# Recognizing a strand edge on the bacterial UPF0102 protein A2W70_00760

An exposed strand edge poses a problem of selectivity, because its backbone offers the same hydrogen bonds as almost any other strand. A partner must also suit the surrounding side chains, which on the bacterial UPF0102 protein A2W70_00760 mixed hydrocarbon, amide and charged groups. This study followed a 63-residue minibinder through successive changes against that site. All structures and outcomes here came from computation, not from measured affinities.

Target sequence: MTKVTLGKYGEDLACRYLQKQGYKILERNFRIRGGEIDIVAIDGQTLVYVEVKARTSYQFGLPEESITPFKIKFLQRAAKFYRNNRRNLPELERIDVVAVDLIDSQNPQFRLIKNAAF

Starting binder: MTLEDLYDEARRWDARKARQLGIPPRALAYEIYQLSGTEVRASVMRRRGFRFEVLASRDIPAQ

Predicted starting complex, target first:
Amino acid sequence: MTKVTLGKYGEDLACRYLQKQGYKILERNFRIRGGEIDIVAIDGQTLVYVEVKARTSYQFGLPEESITPFKIKFLQRAAKFYRNNRRNLPELERIDVVAVDLIDSQNPQFRLIKNAAF
Amino acid sequence: MTLEDLYDEARRWDARKARQLGIPPRALAYEIYQLSGTEVRASVMRRRGFRFEVLASRDIPAQ
């Protein structure tokens, strides 16, 4: 129950943060077999697929973090389906990451990495 | 400086500097890290395996 609530809360925070950064949110939690996109958005003239990482504990010594090759494949699969079934989407696309640090739940910290993969 | 100005500066620096360093523009990433309610850190990075290497960074007002 707390894990599901935390993940949803982290995505809600990420969504609000992205809107403050000028993103237009198109869809959340787009799922297909073998793929998922946490947030689909537009940033200017670019269609953006956003991976949200929420954490309540420090798990890495370095702040720099990349998406694993397996995650990229699953994300790319979902992205292809998303685009193929819709019209009037920007031709440019990229993958972003939003890390939401909830170690102090009263003071969430955000890290946006644009063009984190591809 | 607005958020758009920040992004434009990073992109402009990114493309020109990447060419000078021989790094393809598509190999670059941009990090915006909220330091506080009033300050952000903007960084231009390149992907190195499962990590990013910071090429340039600035702390600027959020707005």
């Amino acid at each position: 129950m707390t894990k599901v609530t935390l993940g949803k809360y982290g995505e809600d925070l990420a969504c609000r943060y992205l809107q403050k950064q000028g993103y237009k949110i198109l869809e959340r939690n787009f799922r297909i077999r073998g793929g998922e996109i946490d947030i689909v958005a537009i940033d200017g003239q670019t269609l953006v697929y956003v991976e949200v990482k929420a954490r309540t504990s420090y798990q890495f010594g370095l702040p720099e973090e990349s998406i694993t090759p397996f995650k990229i494949k699953f994300l790319q699969r979902a992205a292809k389906f998303y685009r193929n079934n819709r019209r009037n989407l920007p031709e440019l696309e990229r993958i972003d990451v939003v890390a939401v640090d909830l170690i102090d739940s009263q003071n969430p910290q955000f890290r946006l990495i644009k063009n984190a993969a591809f | 400086m607005t958020l758009e100005d920040l992004y434009d500066e990073a992109r402009r620096w990114d493309a020109r500097k990447a060419r000078q360093l021989g790094i393809p523009p598509r190999a670059l990433a941009y990090e915006i890290y909220q330091l506080s309610g009033t300050e952000v850190r903007a960084s231009v990075m390149r992907r190195r395996g499962f990590r990013f290497e910071v090429l340039a960074s600035r702390d600027i007002p959020a707005q």

In the starting model, binder Tyr30, Ile32 and Gln34 paired backbone to backbone with target Lys114, Leu112 and Phe110. The binder's first helix approached target Gln21, while its Phe50 and Phe52 lay against the region around target Ser66. Each step altered the running best and was compared with it.

## Step 1: Y33E and G37P

The Y33E and G37P variant was predicted to bind the target better than the starting design. In the binder's first strand, Glu33 lay against target Arg111 as Tyr33 had, now offering a complementary charge. Loop position 37 made no lasting contact, though proline may have stiffened it. Binder Tyr7 also gained contact with target Tyr17, and binder Arg11 a hydrogen bond to target Gln21. Neither change was isolated, and both were carried forward.

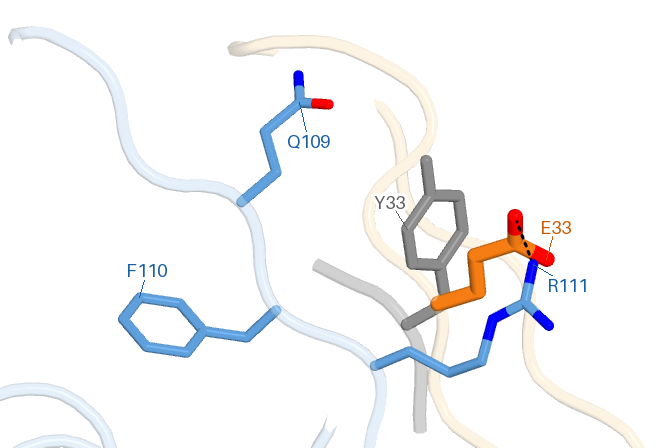
Y33E is shown near target Gln109, Phe110 and Arg111, with the old side chain gray, the new one orange and target residues blue. Dashes in these pictures mark polar contacts in a single prediction; some don't hold up in repeat predictions, and the text doesn't count them.

## Step 2: F52L

The modeled complex suggested that F52L left binding about the same. Phe52, in the binder's third strand, had rested on target Ser66 and Ala116, whereas the smaller leucine only grazed Glu64, Ile113 and Ala116. The looser fit carried no evident cost in this background, and the running best stood.

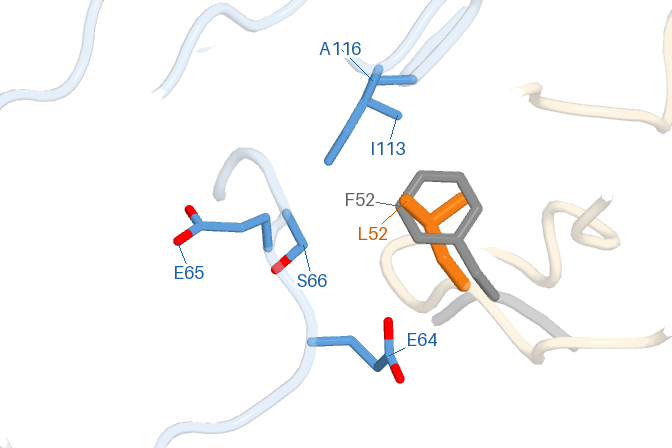
F52L is shown with target Glu64, Glu65, Ser66, Ile113 and Ala116.

## Step 3: Y7E

Our model suggested that Y7E hindered recognition of the target. The helical Tyr7 had leaned on target Tyr17 and Gln21; glutamate instead formed a salt bridge with target Lys114, and binder Arg11 lost its bond to Gln21. The new ion pair apparently did not repay the contacts lost with the target helix. The change was dropped.

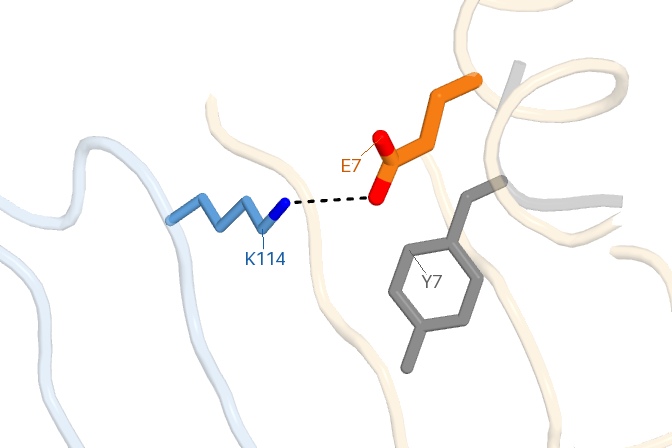
Y7E is shown with target Lys114, the old binder laid onto the new pose.

## Step 4: E31G, F50L and F52Y

Should the binder carry E31G, F50L and F52Y, its affinity was predicted to fall steeply. No reliable complex emerged. Binder Glu31 had formed a salt bridge with target Arg111, Phe50 had covered target Pro69 and Ile72, and Phe52 had met target Ser66 and Ala116. Glycine can destabilize a strand, and both aromatic contacts were altered too, so the cause remained unresolved. None was kept.

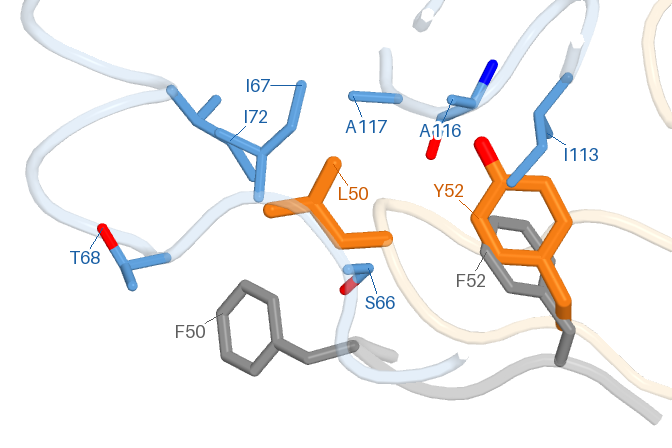
F50L and F52Y are shown near target Ser66, Ile72 and Ala116, the variant laid onto the earlier pose.

## Step 5: I32L

The I32L variant was predicted to be a worse binder than the running best. Binder Ile32 had paired through its backbone with target Leu112, and the variant could not be placed with confidence. Leucine has the same backbone groups but lacks the β-branching that favors strands, which may have mattered here. Isoleucine stayed.

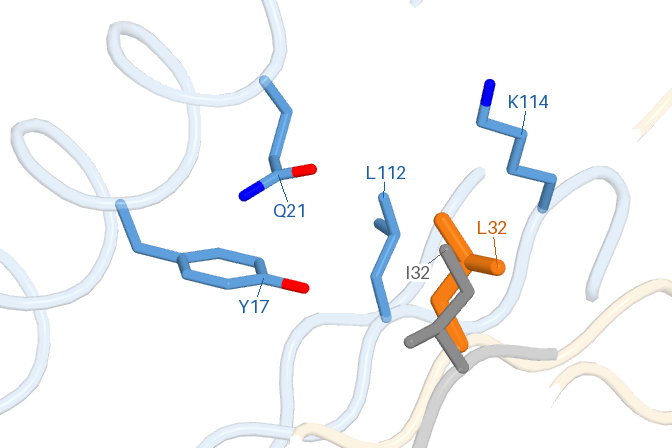
I32L is shown with target Tyr17, Gln21, Leu112 and Lys114.

## Step 6: Y30I and R47Y

Modeling suggested that Y30I with R47Y greatly loosened binding. Binder Tyr30 had paired with target Lys114 and lain along its side chain. Arg47, in the binder's second strand, had hydrogen-bonded to target Asn115 and touched Ala117. Isoleucine lacks the flat ring and tyrosine the flexible guanidinium, but with no trustworthy pose, neither loss could be singled out. Both changes were discarded.

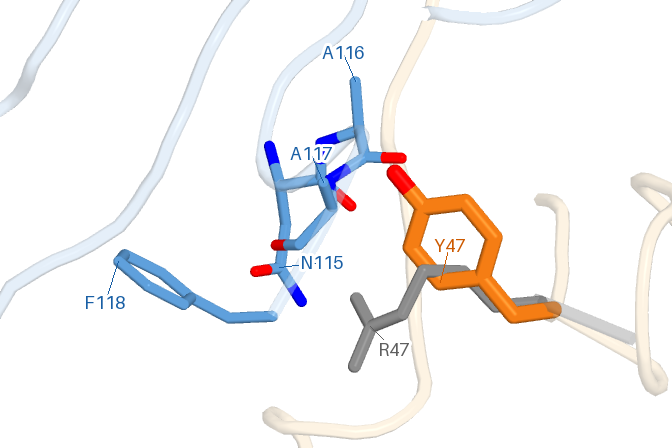
R47Y is shown near target Asn115, Ala116, Ala117 and Phe118, the variant laid onto the earlier pose.

## Step 7: E31A

Our model suggested that E31A enhanced recognition. Binder Glu31 had contacted target Ile113 and formed a salt bridge with Arg111, while alanine merely brushed the target strand. Binder Phe52 gained a hydrogen bond involving the backbone at target Glu65. The contacts did not fully explain the gain, although removing an acid beside hydrophobic Ile113 may have helped, with binder Glu33 still available to Arg111. E31A joined the running best.

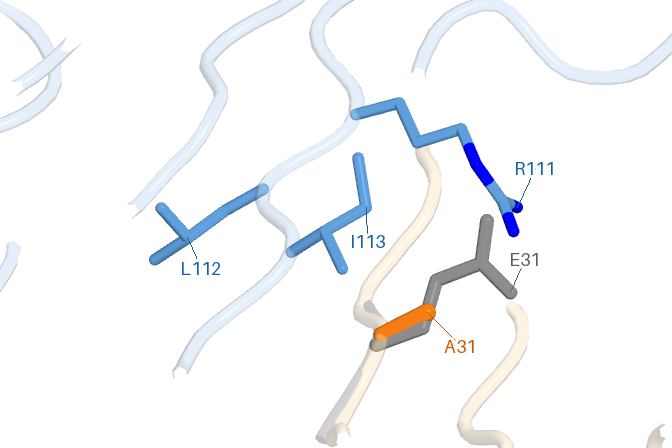
E31A is shown with target Arg111, Leu112 and Ile113.

## Step 8: Y7E, P25A and F50L

With Y7E, P25A and F50L, the binder's affinity was expected to drop sharply. Binder Glu7 again traded target Tyr17 and Gln21 for a salt bridge with Lys114. In the binder's loops, Ala25 lost proline's faint touch on target Asn115, while Leu50 kept target Pro69 and added Thr68. Binder Glu33 also lost a salt bridge to target Arg111. Any of these shifts could have contributed, and the set was rejected.

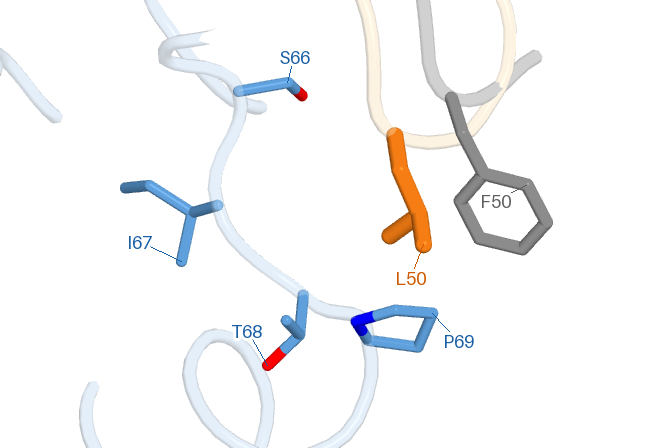
F50L is shown with target Ser66, Ile67, Thr68 and Pro69.

## Step 9: Y7E, F50L and F52L

The variant combining Y7E, F50L and F52L was predicted to bind far worse than the running best. It yielded no dependable structure. The binder had lost aromatic rings facing the target helix, target Pro69, and target Glu64, Glu65 and Ala116. Thinning both flanks of the paired strand at once may have been too costly, and the running best was retained.

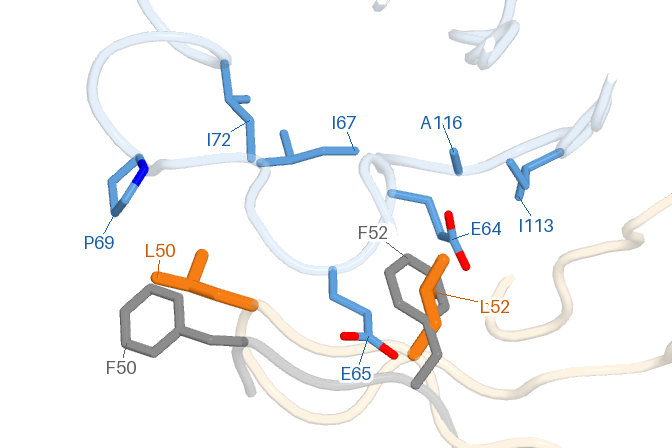
F52L and F50L are shown near target Glu64, Glu65, Pro69, Ile72 and Ala116.

## Step 10: Y7E

The modeled complex suggested that Y7E alone weakened binding in the Ala31 background too. Binder Glu7 left the target Tyr17 and Gln21 contacts for Lys114, and binder Arg11 now sat near that same lysine. Repulsion between the positive charges may have offset the salt bridge. The change was not kept.

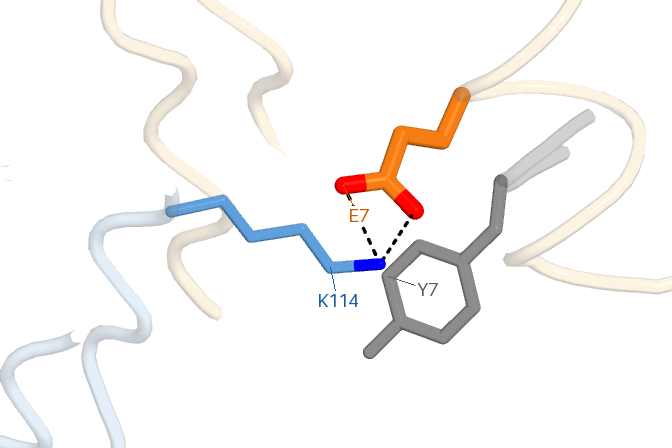
Y7E is shown with target Lys114, the old binder laid onto the new pose.

## Step 11: E4K, R11L and Q34L

Our model suggested that E4K, R11L and Q34L together severely hindered recognition. The pose became uncertain. Binder Glu4 had just reached target Lys20, so lysine there risked repulsion. Leu11 could not reproduce arginine's hydrogen bond to target Gln21, and Leu34 removed the amide that had lain against target Gln109. Their separate costs were unknown, and all were set aside.

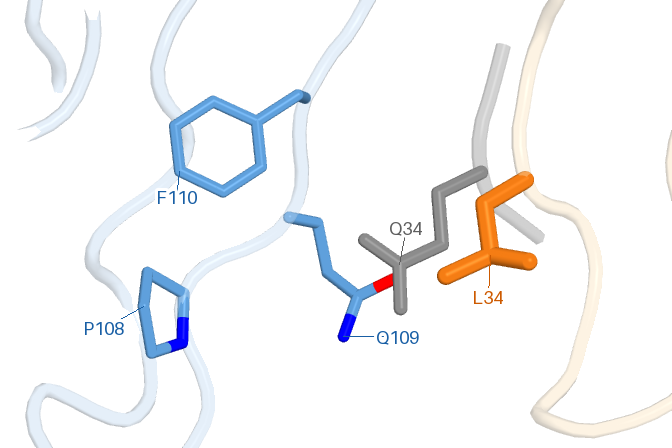
Q34L is shown with target Pro108, Gln109 and Phe110.

## Step 12: F52L

Were the binder to carry F52L in this background, its predicted affinity would fall markedly. Phe52 had by now settled against target Glu64, Glu65 and Ala116, and the leucine variant gave no credible complex. Since the same change was neutral in step 2, the ring's value seemed to depend on how this flank was seated. Phenylalanine remained.

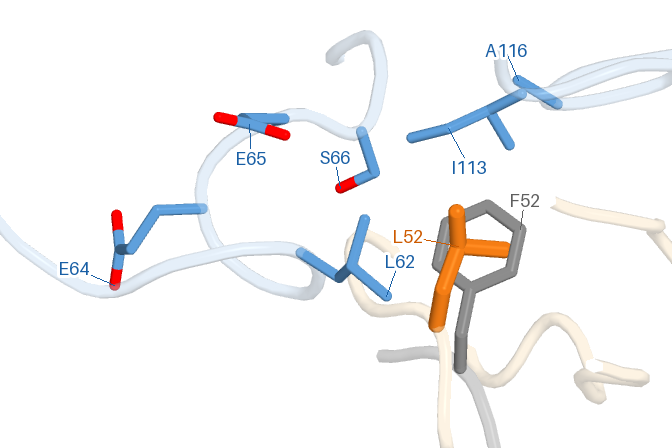
F52L is shown near target Glu64, Glu65, Ser66, Ile113 and Ala116.

## Step 13: Y7E, W13Y and P61V

The Y7E, W13Y and P61V variant was computed to be a better binder than the running best. This time binder Glu7 hydrogen-bonded to target Gln21 instead of pairing with Lys114. Binder positions 13, in the helix, and 61, in the third strand, made no persistent target contact before or after. Because Y7E alone had been unfavorable, one or both companions probably acted indirectly, perhaps through the binder's fold. All three were carried forward.

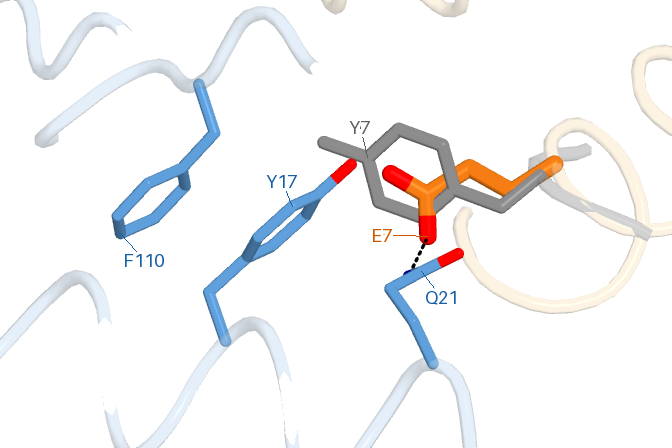
Y7E is shown with target Tyr17, Gln21 and Phe110.

## Step 14: P25A, F50L and F52L

The modeled complex suggested that P25A, F50L and F52L left binding essentially unchanged. Binder Ala25 skimmed target Asn115 as proline had, and Leu50 still covered target Pro69 and Ile72. Leu52 made only glancing contacts, but binder Met45 reached target Pro63, possibly compensating. The running best stood.

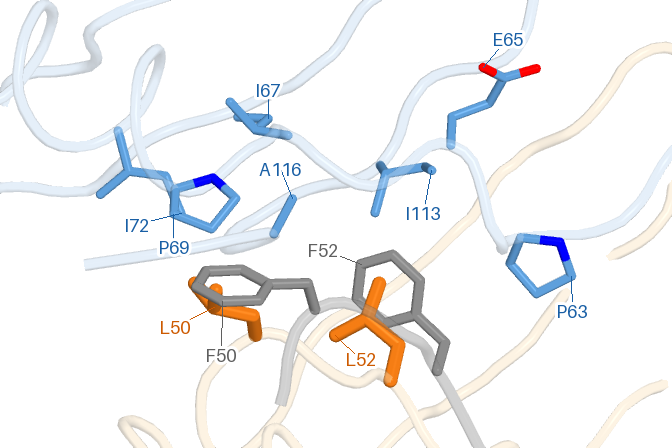
F50L and F52L are shown near target Pro63, Pro69, Ile72, Ile113 and Ala116.

## Step 15: R11Q

Our model suggested that R11Q strongly impaired recognition. Binder Arg11 had hydrogen-bonded to target Gln21, but the shorter, neutral glutamine made no sustained contact. Binder Glu7 lost its own bond to Gln21, and binder Arg26 and Gln34 lost contacts farther away. Arginine thus appeared to help seat the whole binder, and it was retained.

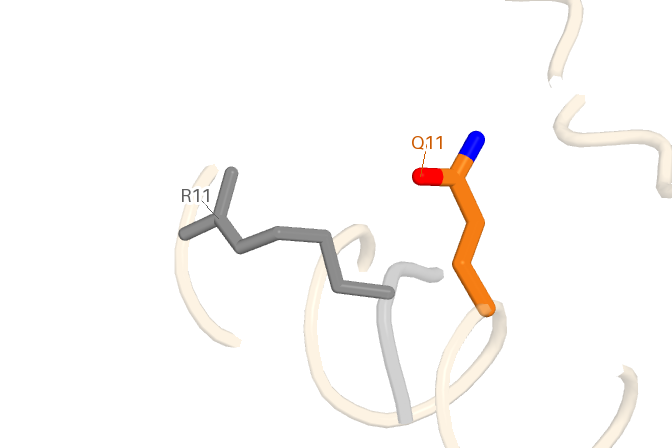
R11Q is shown with the old binder laid onto the new pose and no target residue close enough to be drawn.

## Step 16: E7K

Should the binder carry E7K, its affinity was expected to fall substantially. No convincing pose was found. Binder Glu7 could accept a hydrogen bond from target Gln21, which lysine cannot, and a positive charge near binder Arg11 and target Lys114 may have added repulsion. Glutamate stayed.

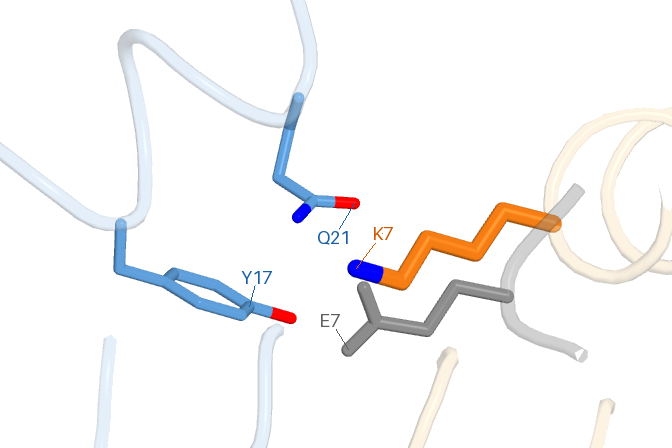
E7K is shown with target Tyr17 and Gln21.

## Step 17: Q20E and F50L

The Q20E and F50L variant was predicted to bind about as well as the running best. Binder position 20, in the helix, stayed clear of the target with either residue. Leu50 kept target Pro69 but lost the contact with Ile72 and the backbone hydrogen bond to Ser66. A smaller hydrophobe apparently sufficed here, though neither change was adopted.

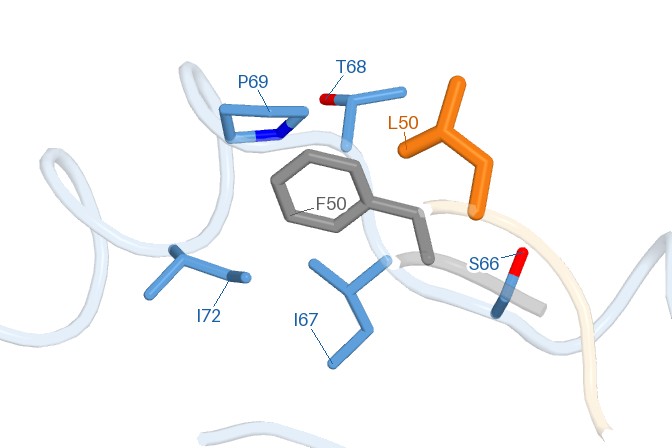
F50L is shown near target Ser66, Thr68, Pro69 and Ile72.

## Step 18: E7D and E33R

Modeling suggested that E7D with E33R loosened binding greatly. The binder's placement could not be trusted. Its Asp7 may have been too short to reach target Gln21, while its Arg33 replaced the acid beside target Arg111 with a like charge. Either could have been responsible, and neither was kept.

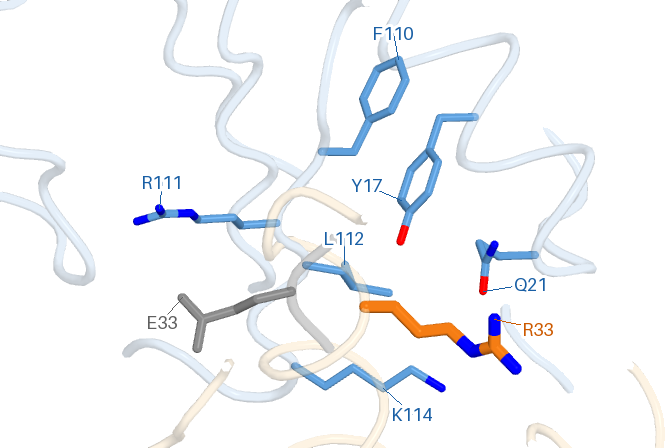
E33R is shown near target Phe110, Arg111 and Leu112, the variant laid onto the earlier pose.

## What the target asked of a binder

The best design overall came from step 13 and carried Y7E, W13Y, E31A, Y33E, G37P and P61V. It was predicted to bind far better than the start, with a confidently modeled interface.

Final binder: MTLEDLEDEARRYDARKARQLGIPPRALAYAIEQLSPTEVRASVMRRRGFRFEVLASRDIVAQ

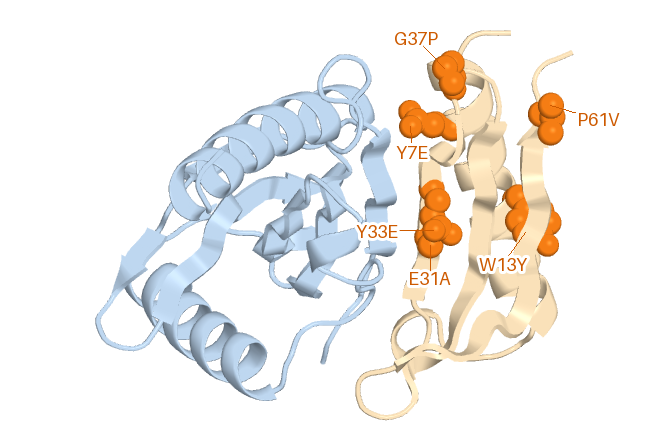
The whole final complex is shown with the target pale blue, the binder pale orange and the side chains that differ from the start as orange spheres.

The predictions favored a binder strand pairing through Tyr30, Ile32 and Gln34 with target Lys114, Leu112 and Phe110. Along that strand, they preferred isoleucine to leucine at 32 and alanine to glutamate at 31. Glutamate at 33 suited target Arg111, although it was never tested alone.

Opposite target Gln21, the models favored long polar side chains on the binder helix: arginine at 11 and glutamate at 7, the latter only when W13Y and P61V accompanied it. Binder Arg26, Leu28 and Arg47 hydrogen-bonded to target Asn115 in the final model. Hydrophobic residues at binder positions 50 and 52 covered target Pro69, Ile72 and Ala116. Phenylalanine was the safer choice at both, since leucine was tolerated only in some backgrounds.

The predictions argued against shortening binder Arg11, placing lysine at 7, or trading contact with the target helix for a salt bridge to Lys114. Less directly, they cautioned against a positive charge facing target Arg111 and against replacing binder Tyr30 and Arg47 together.